Interviewer: The surface this nanobody covers is a patch of loops and helices on an acid sugar phosphatase from Bacillota.

The target reads: MTKETLLKETDAFLFDLDGTVYLDETPIGDVKGTLARLRAMHKRIVFLTNNSSKTEAEYRQKLTRIGLWGEGDLVYTSAMATAEHVAARFPHKRVYLLATDAVKEEFSRTVPLVEEAPDVVILAYDTTLTFAKMKRFNEFLAGGAVFLATHPDAVCPTAGVSMPDVGAFLELFYTSSGRRPDLIVGKPGTAMGEGLERRLGIPRTRMCMTGDRMHTDIRFGNNCGMHTVLVLSGETTEETMKNFPDRPDLVLPDVNALV

The starting binder reads: EVQLLESGGGLVQPGGSLRLSCAASGRSISFFIMAWFRQAPGKERELVSEINRYGVPYYADSVKGRFTISRDNSKNTLYLQMNSLKPEDTAVYYCNAMGQEGYIYKEYWGQGTLVTVSS

Here is the predicted structure of the unmutated complex.
């Protein structure tokens, strides 16, 4: 597929964050200019992340601070996708969310939350996790609540040592409860893609997922029937991409080669 | 792919009972959260009862104590025992299956079975 054909067939560009549009606090090359050109072509820009440790507002503030945010853009986190799914599929159920206080507040604007006797429990990336929170969540799992998770990622990369992510928490709770989630919403899960389609009113076949990870970003796009762009500016190299069965429509050195 | 077929609806007097069945084909329901929804004329479809993969049920407040959901994975069938029926229970009842295979979200609906509660 050529860049010209991909641009013609895409109405919404979905961008993963770290490794795709920025590294920590630094935009990757002239991403600001690249995004401006896409907006000038009347393309929707979505900043898409599995990370459910921060709110939409926190990500939007970061994107504004580093110069990447534009009017009409969307931030879409796995926590937002999970909230929308719960509102649609589990109306009137009592919902417990294991998350930071900020993410719980954001989530509660869509789905009211309870602290006792939940029908649905949701595991998010709670970077304020304590044993008390683990104990409560495990007790709710033993009580038979429907079990959701925002995403499956096992590790959260840092500049130093990688940190455990929701995938590691899933193994913790599997060990103590014997339970696996009934649904994992975020990438590479198609539930997140369905949420994007409802949110944007754009068919998934007219979306492009751009990211740096084969098993998360490219697999997500392929699972959803989206166009896919792999960028080599993050986790995946030309050598390591061969270890995956997934096939992106384009492979670019970075996102700036789109336009 | 899963196909769901409801049966057991009909006309019943207030205070009566009905047992709905939902026969699934194509795949085992053991992987799905199974549910009954209903839609009365002029109203939105609403969740009646749900049962997860481990057999733990949920009931809407309007039916709690009167309805019993169960599943028989060996027969690939979902049931709803409806007792002490009231006119407000009149609706088309739909079987629903929801789950995820790999990372592919799947949701299936039956065509519905009519329950009429009338004297």
């Amino acid at each position: 597929m050529t860049k010209e054909t991909l641009l013609k067939e895409t109405d919404a560009f979905l961008f993963d964050l770290d490794g795709t549009v920025y590294l920590d606090e630094t935009p990757i090359g002239d991403v600001k200019g690249t995004l401006a050109r896409l907006r000038a072509m009347h393309k929707r820009i979505v900043f898409l992340t599995n990370n459910s440790s921060k709110t939409e507002a926190e990500y939007r503030q970061k994107l504004t601070r580093i110069g990447l945010w534009g009017e009409g853009d969307l931030v879409y986190t796995s926590a937002m996708a999970t909230a929308e799914h719960v509102a649609a599929r589990f109306p009137h159920k009592r919902v417990y969310l294991l998350a930071t206080d900020a993410v719980k507040e954001e989530f509660s604007r869509t789905v009211p939350l309870v602290e006792e006797a939940p029908d649905v429990v949701i595991l998010a990336y709670d970077t304020t996790l304590t044993f008390a929170k683990m104990k409560r969540f495990n007790e709710f799992l033993a009580g038979g609540a429907v079990f959701l998770a925002t995403h499956p990622d096992a590790v959260c990369p840092t500049a130093g040592v990688s940190m455990p992510d929701v995938g590691a928490f899933l193994e913790l709770f599997y060990t103590s409860s014997g339970r696996r989630p009934d649904l994992i919403v975020g990438k590479p899960g198609t539930a997140m893609g369905e949420g994007l389609e409802r949110r944007l009113g754009i068919p998934r076949t007219r979306m492009c997922m751009t990211g740096d990870r084969m098993h998360t970003d490219i697999r997500f796009g392929n699972n959803c029937g989206m166009h896919t762009v792999l960028v080599l500016s993050g986790e995946t190299t030309e050598e390591t991409m061969k270890n995956f069965p997934d096939r992106p429509d384009l492979v670019l050195p970075d996102v700036n080669a789109l336009v | 792919e899963v196909q769901l077929l409801e049966s057991g609806g009909g006309l019943v007097q207030p205070g009566g009972s009905l047992r709905l069945s939902c026969a699934a084909s194509g795949r085992s329901i053991s992987f799905f959260i199974m549910a009954w929804f209903r839609q009365a004329p002029g109203k939105e479809r609403e969740l009646v009862s749900e049962i997860n993969r481990y057999g733990v049920p949920y009931y809407a407040d309007s039916v709690k104590g009167r309805f019993t959901i169960s599943r028989d994975n060996s027969k690939n069938t979902l049931y709803l025992q409806m007792n002490s029926l009231k006119p407000e229970d009149t609706a088309v009842y739909y079987c629903n299956a929801m789950g995820q295979e790999g990372y592919i979200y799947k949701e299936y609906w039956g065509q519905g079975t009519l329950v009429t509660v009338s004297s």

What kind of evidence do we have?

Designer: Nothing is measured; every structure and effect on binding is a model's prediction. Each round alters the current lead, the best binder so far.

Interviewer: Binder N96, in CDR3, hydrogen-bonds to target R89. In which direction does N96Y push binding?

Designer: Sharply downward, by prediction. The tyrosine only grazes R89, and binder E50 loses its salt bridge to that arginine. The ring is probably too bulky here.

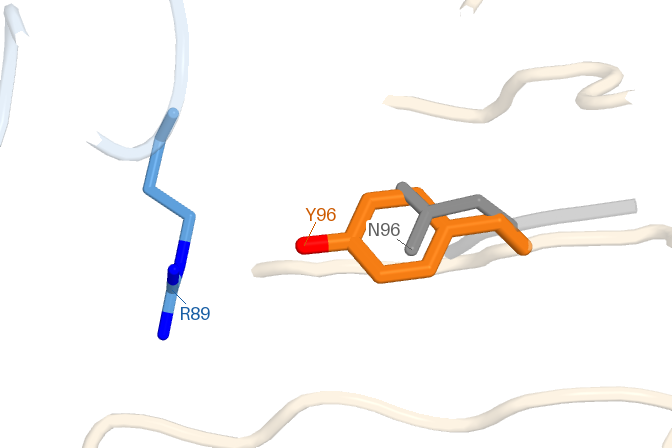
N96Y beside target R89, with the old side chain gray, the new one orange and target residues blue. Here and below, any dashes link polar atoms that lie close in one sampled model; only those that persist from model to model count as bonds in the text.

Interviewer: Binder R53 bonds to the target's R180 backbone and pairs with its D182, while binder E107 pairs with target R89. Does the R53N, E107P variant bind more tightly?

Designer: No, predicted binding is far weaker, with no reliable placement. Removing two paired charges may explain it.

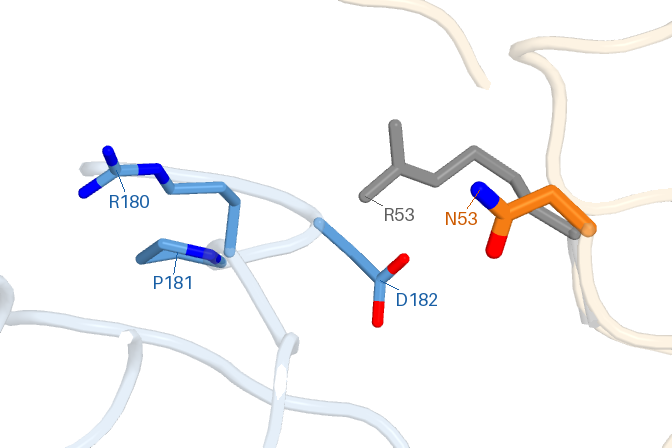
R53N, laid onto the earlier pose, near target R180, P181 and D182.

Interviewer: Binder Y54 rests on target R179, and binder G102 has no steady partner. Do Y54Q and G102D weaken or strengthen binding?

Designer: They strengthen it in the model, and both carry forward. Q54 touches target G144 and R179, while D102 forms a salt bridge with target R219, which binder Y103 now also reaches. That new charge pair plausibly helps, though neither change is isolated.

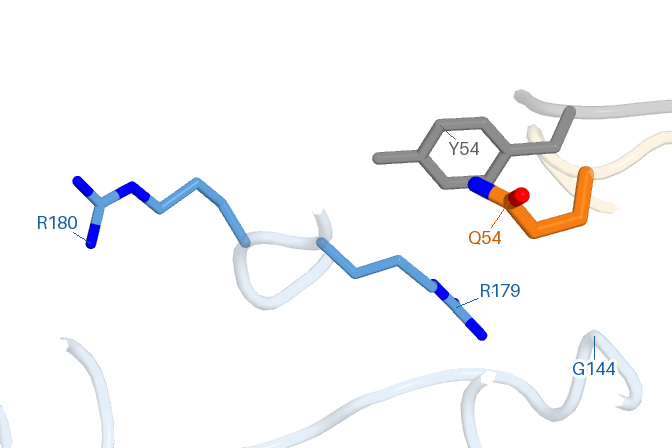
Y54Q with target G144, R179 and R180.

Interviewer: Binder Y105 lies against target H85, L183, A191 and E194, its backbone bonding to T190. Would you expect Y105F, with E107R at the salt bridge to target R89, to loosen the hold?

Designer: Yes, the predicted hold loosens greatly. F105 trades target T190, A191 and E194 for I184 and V185. R107 puts a positive charge beside R89, so repulsion probably contributes.

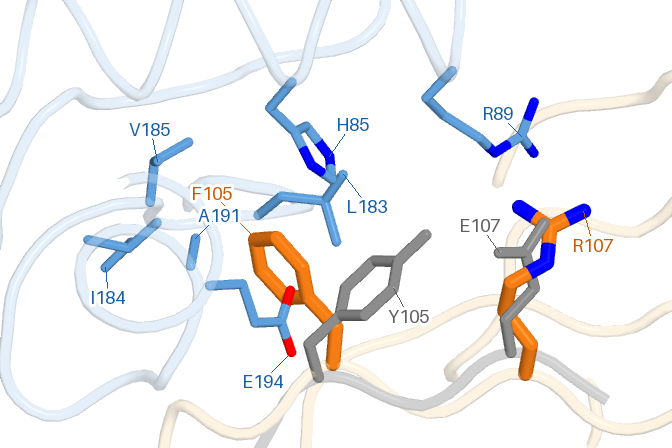
Y105F and E107R with target residues including H85, R89 and L183.

Interviewer: Binder N52 bonds to the target's G144 backbone and touches its V146; binder Y58 leans on target K93. Is binding worse or better with N52V and Y58D?

Designer: Worse, as modelled. Valine cannot make that hydrogen bond. D58 pairs with K93 but sits near the target's negative D119, which may offset the gain.

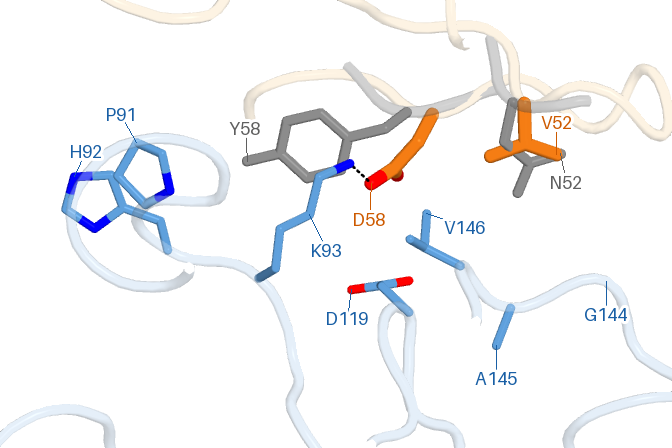
Y58D and N52V with target residues including K93, D119 and G144.

Interviewer: Binder Q100 touches target L183 and I184, bonding to the latter's backbone. Does Q100V, with E107D shortening the partner of target R89, enhance affinity?

Designer: No, predicted affinity is greatly diminished, and the pose is uncertain. Valine lacks the bonding amide, and aspartate may fall short of R89.

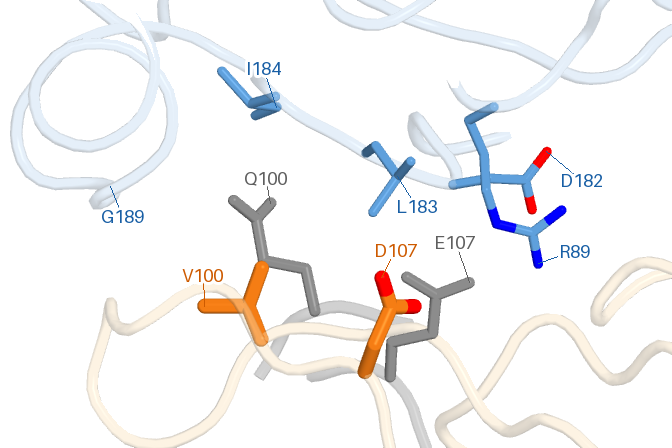
Q100V and E107D with target residues including R89, L183 and I184.

Interviewer: Binder Y103 contacts target P152, I184, P188, G189 and R219, with a backbone bond to T190. Which way does Y103H push binding, alongside Y105F at the target's H85 and A191 patch?

Designer: Downward, in the prediction. H103 keeps only target P188, F105 only H85 and L183, and binder D102 loses its salt bridge. The smaller side chains seem to seat CDR3 less fully.

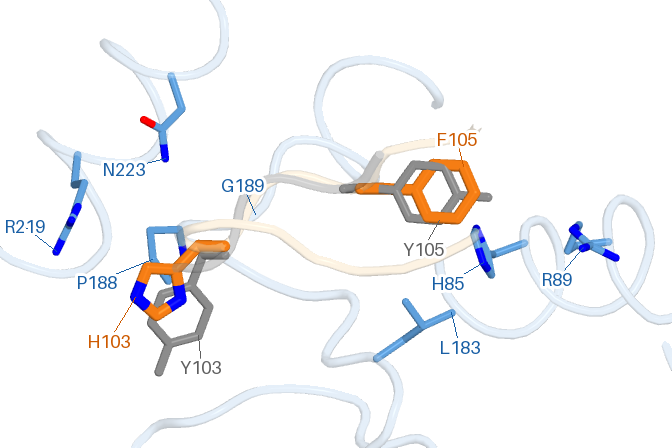
Y103H and Y105F with target residues including H85, L183 and P188.

Interviewer: Binder I33 sits against target F90, V146 and D182. With I33H, plus Y103K replacing the ring on target P152 and P188, is binding tighter?

Designer: No, it is computed to be much weaker, without a trustworthy pose. Both sites may prefer less polar side chains.

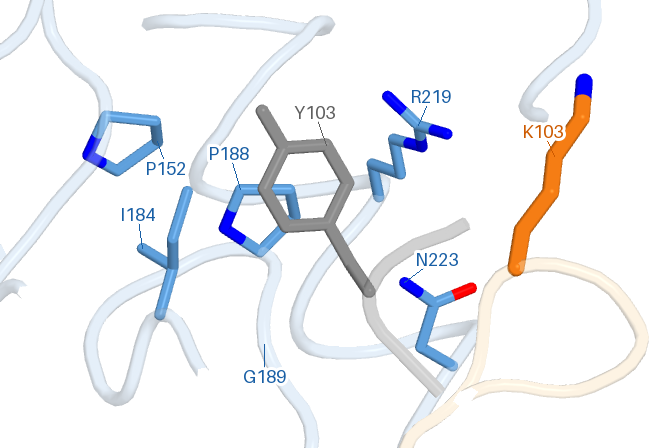
Y103K, laid onto the earlier pose, near target P152, I184 and P188.

Interviewer: Do R53Y and Y103F, at the contacts with target D182 and P188 respectively, weaken or strengthen binding?

Designer: They weaken predicted binding greatly. Y53 touches D182 without a salt bridge, while F103 keeps its contacts except target R219. The lost charge pair is a likely cause, but the missing hydroxyl could matter too.

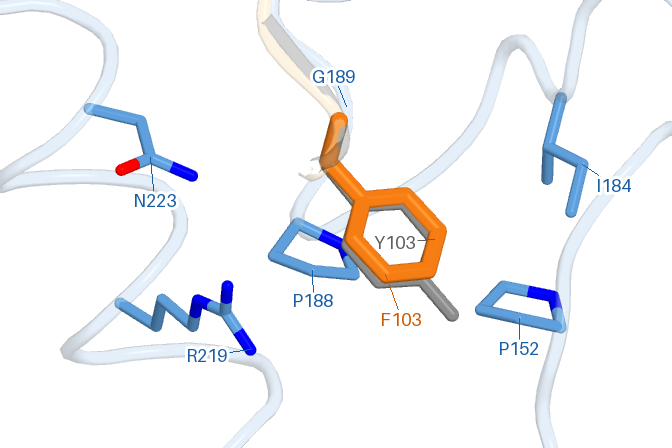
Y103F with target residues including P152, P188 and R219.

Interviewer: Binder N52 bonds to target G144, and binder D102 pairs with target R219. Would N52Q and D102Q loosen the hold?

Designer: Yes, the modelled hold loosens. Q52 touches only target V146, and Q102 just brushes target N223. Both polar links vanish, as does binder Q54's packing, which probably explains the drop.

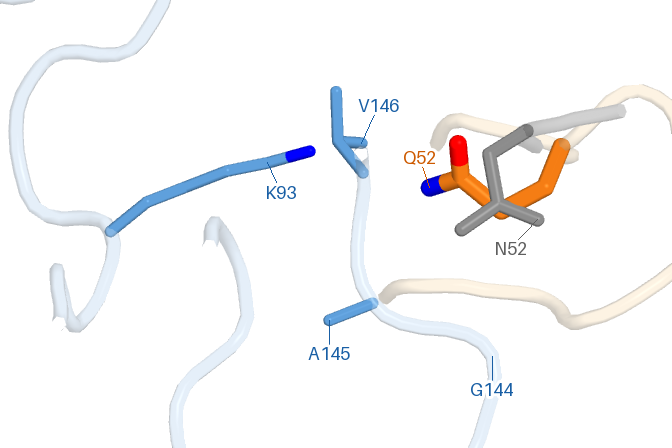
N52Q with target K93, G144, A145 and V146.

Interviewer: Binder V56 rests against target G144. Is binding worse or better with V56T?

Designer: Neither; predicted binding is about the same, so valine stays. Threonine bonds to the G144 backbone, perhaps only repaying the cost of shedding water.

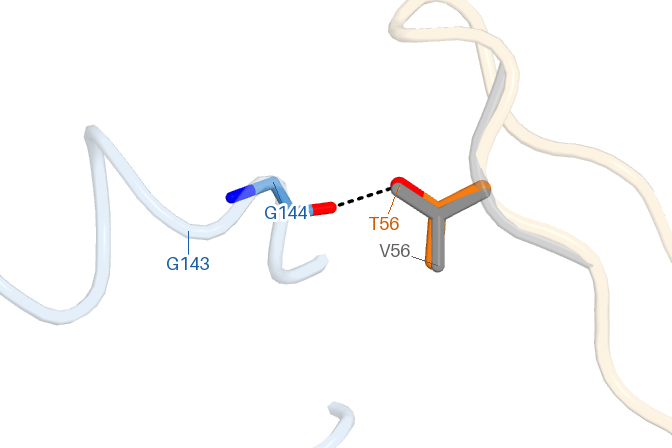
V56T with target G143 and G144.

Interviewer: Binder F31 and P57 make no lasting target contact. Does the F31E, P57T variant show enhanced affinity?

Designer: Yes, computed affinity is enhanced, and this becomes the current lead. Neither new residue settles on the target. Binder framework residue F37 now meets target R89, but the contacts offer no clear explanation.

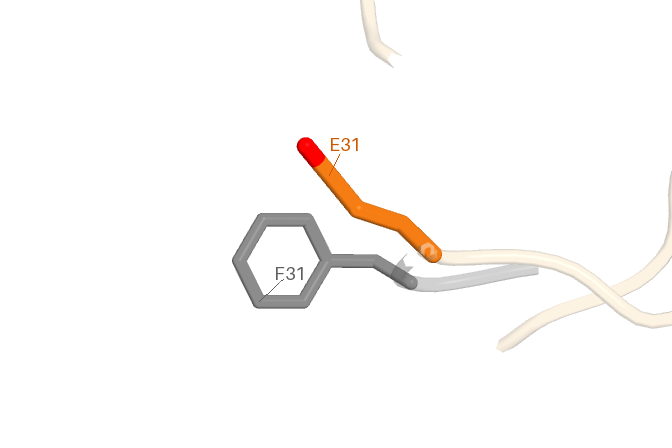
F31E, with no target residue close enough to draw.

Interviewer: Binder Q54 touches target G144 and R179. In which direction does Q54E push binding?

Designer: Nowhere much, by prediction, so glutamine stays. E54 keeps both contacts and adds a salt bridge to R179, while binder Q100 loses packing against target I184. The effects may cancel.

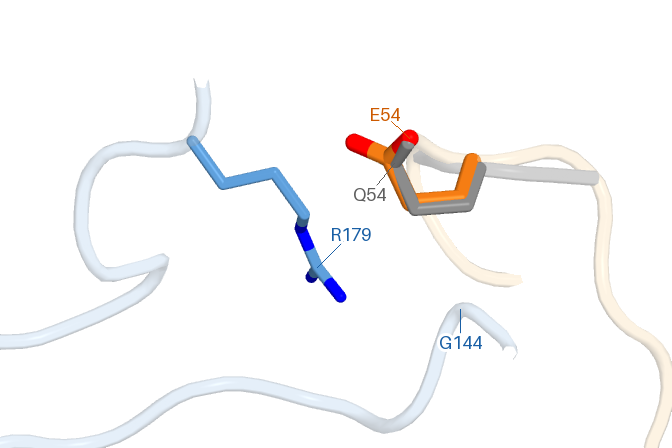
Q54E with target G144 and R179.

Interviewer: Binder Y58 lies against target K93 and D119. Does the Y58W variant bind more tightly than the current lead?

Designer: Yes, it is predicted to, and the change is kept. Tryptophan retains both contacts and adds target H92, so its broader ring probably covers this loop better.

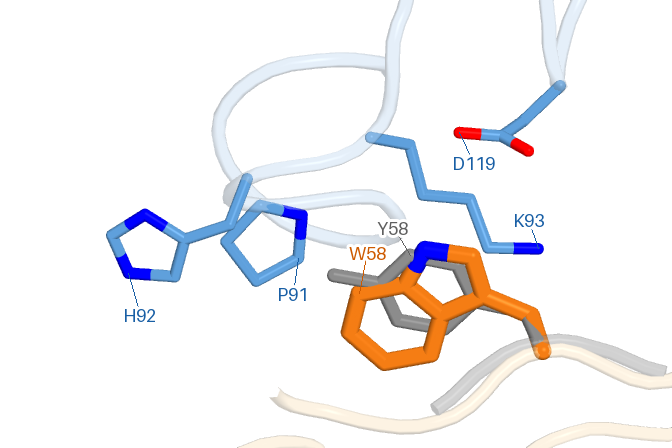
Y58W with target P91, H92, K93 and D119.

Interviewer: Binder N52 and N96 hydrogen-bond to target G144 and R89 respectively. Do N52G and N96K weaken or strengthen binding?

Designer: They weaken it severely in the model. Neither replacement holds a contact, and binder F37 and E50 lose their links to R89. Glycine has no side chain to bond with, and lysine may repel the arginine.

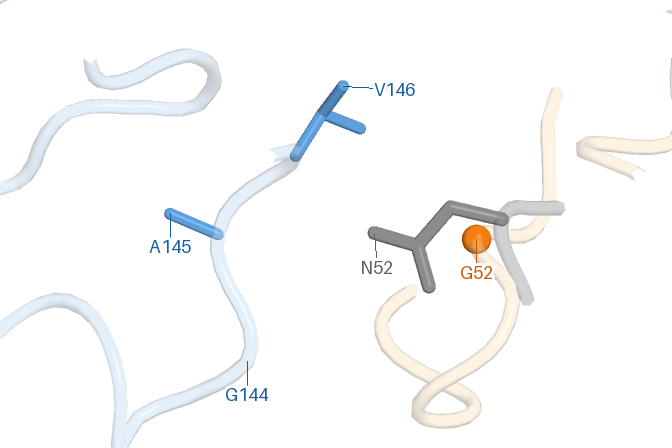
N52G with target G144, A145 and V146.

Interviewer: Binder G99 and K106 have no steady target partners. Would G99R and K106Y loosen the hold?

Designer: No, the expected hold is essentially unchanged, and neither is kept. The replacements also lack steady contacts, which may be why.

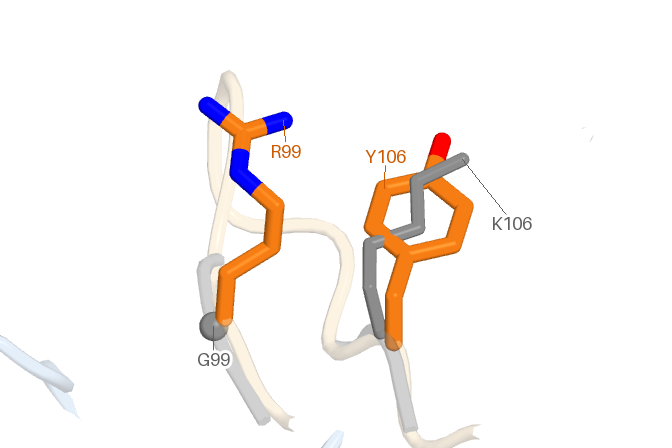
G99R and K106Y, with no target residue close enough to draw.

Interviewer: Binder Y105 now touches target H85, L183 and A191 and bonds to T190. Is binding worse or better with Y105E?

Designer: Worse, by prediction. E105 keeps only L183, suggesting that a flexible acid cannot fill the ring's place.

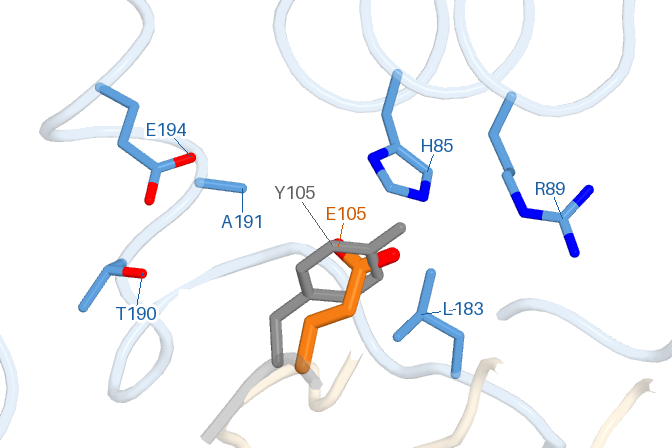
Y105E with target residues including H85, L183, T190 and A191.

Interviewer: Which design comes out best overall?

Designer: The one carrying F31E, Y54Q, P57T, Y58W and G102D, predicted to bind far better than the start, with a confidently modelled interface.

Its sequence is: EVQLLESGGGLVQPGGSLRLSCAASGRSISEFIMAWFRQAPGKERELVSEINRQGVTWYADSVKGRFTISRDNSKNTLYLQMNSLKPEDTAVYYCNAMGQEDYIYKEYWGQGTLVTVSS

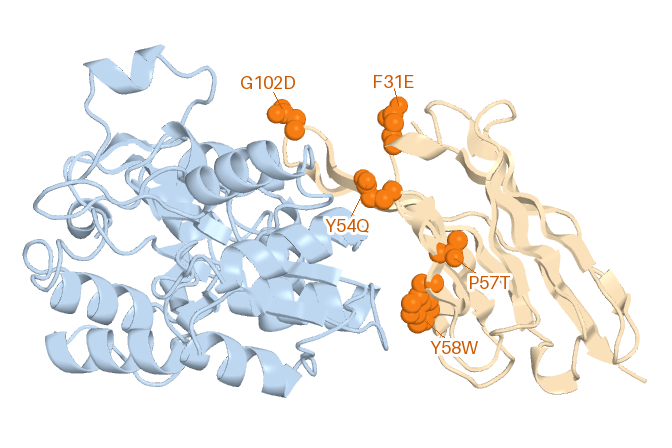
The final complex, with the target pale blue, the binder pale orange and side chains that differ from the start as orange spheres.

Interviewer: What does this target want from a binder?

Designer: The predictions favor matched charges: binder E50 and E107 at target R89, binder R53 at target D182, and binder D102 at target R219. They favor hydrogen-bonding amides at binder N52, N96 and Q100, a nonpolar I33, tyrosines at 103 and 105, and a broad aromatic at 58. Many of these preferences rest on paired changes, so individual contributions remain uncertain.

They disfavor bulk or positive charge beside target R89, and smaller or charged replacements for those tyrosines. An extra polar bond at binder position 54 or 56 brings no clear predicted gain, so preserving the existing network comes first.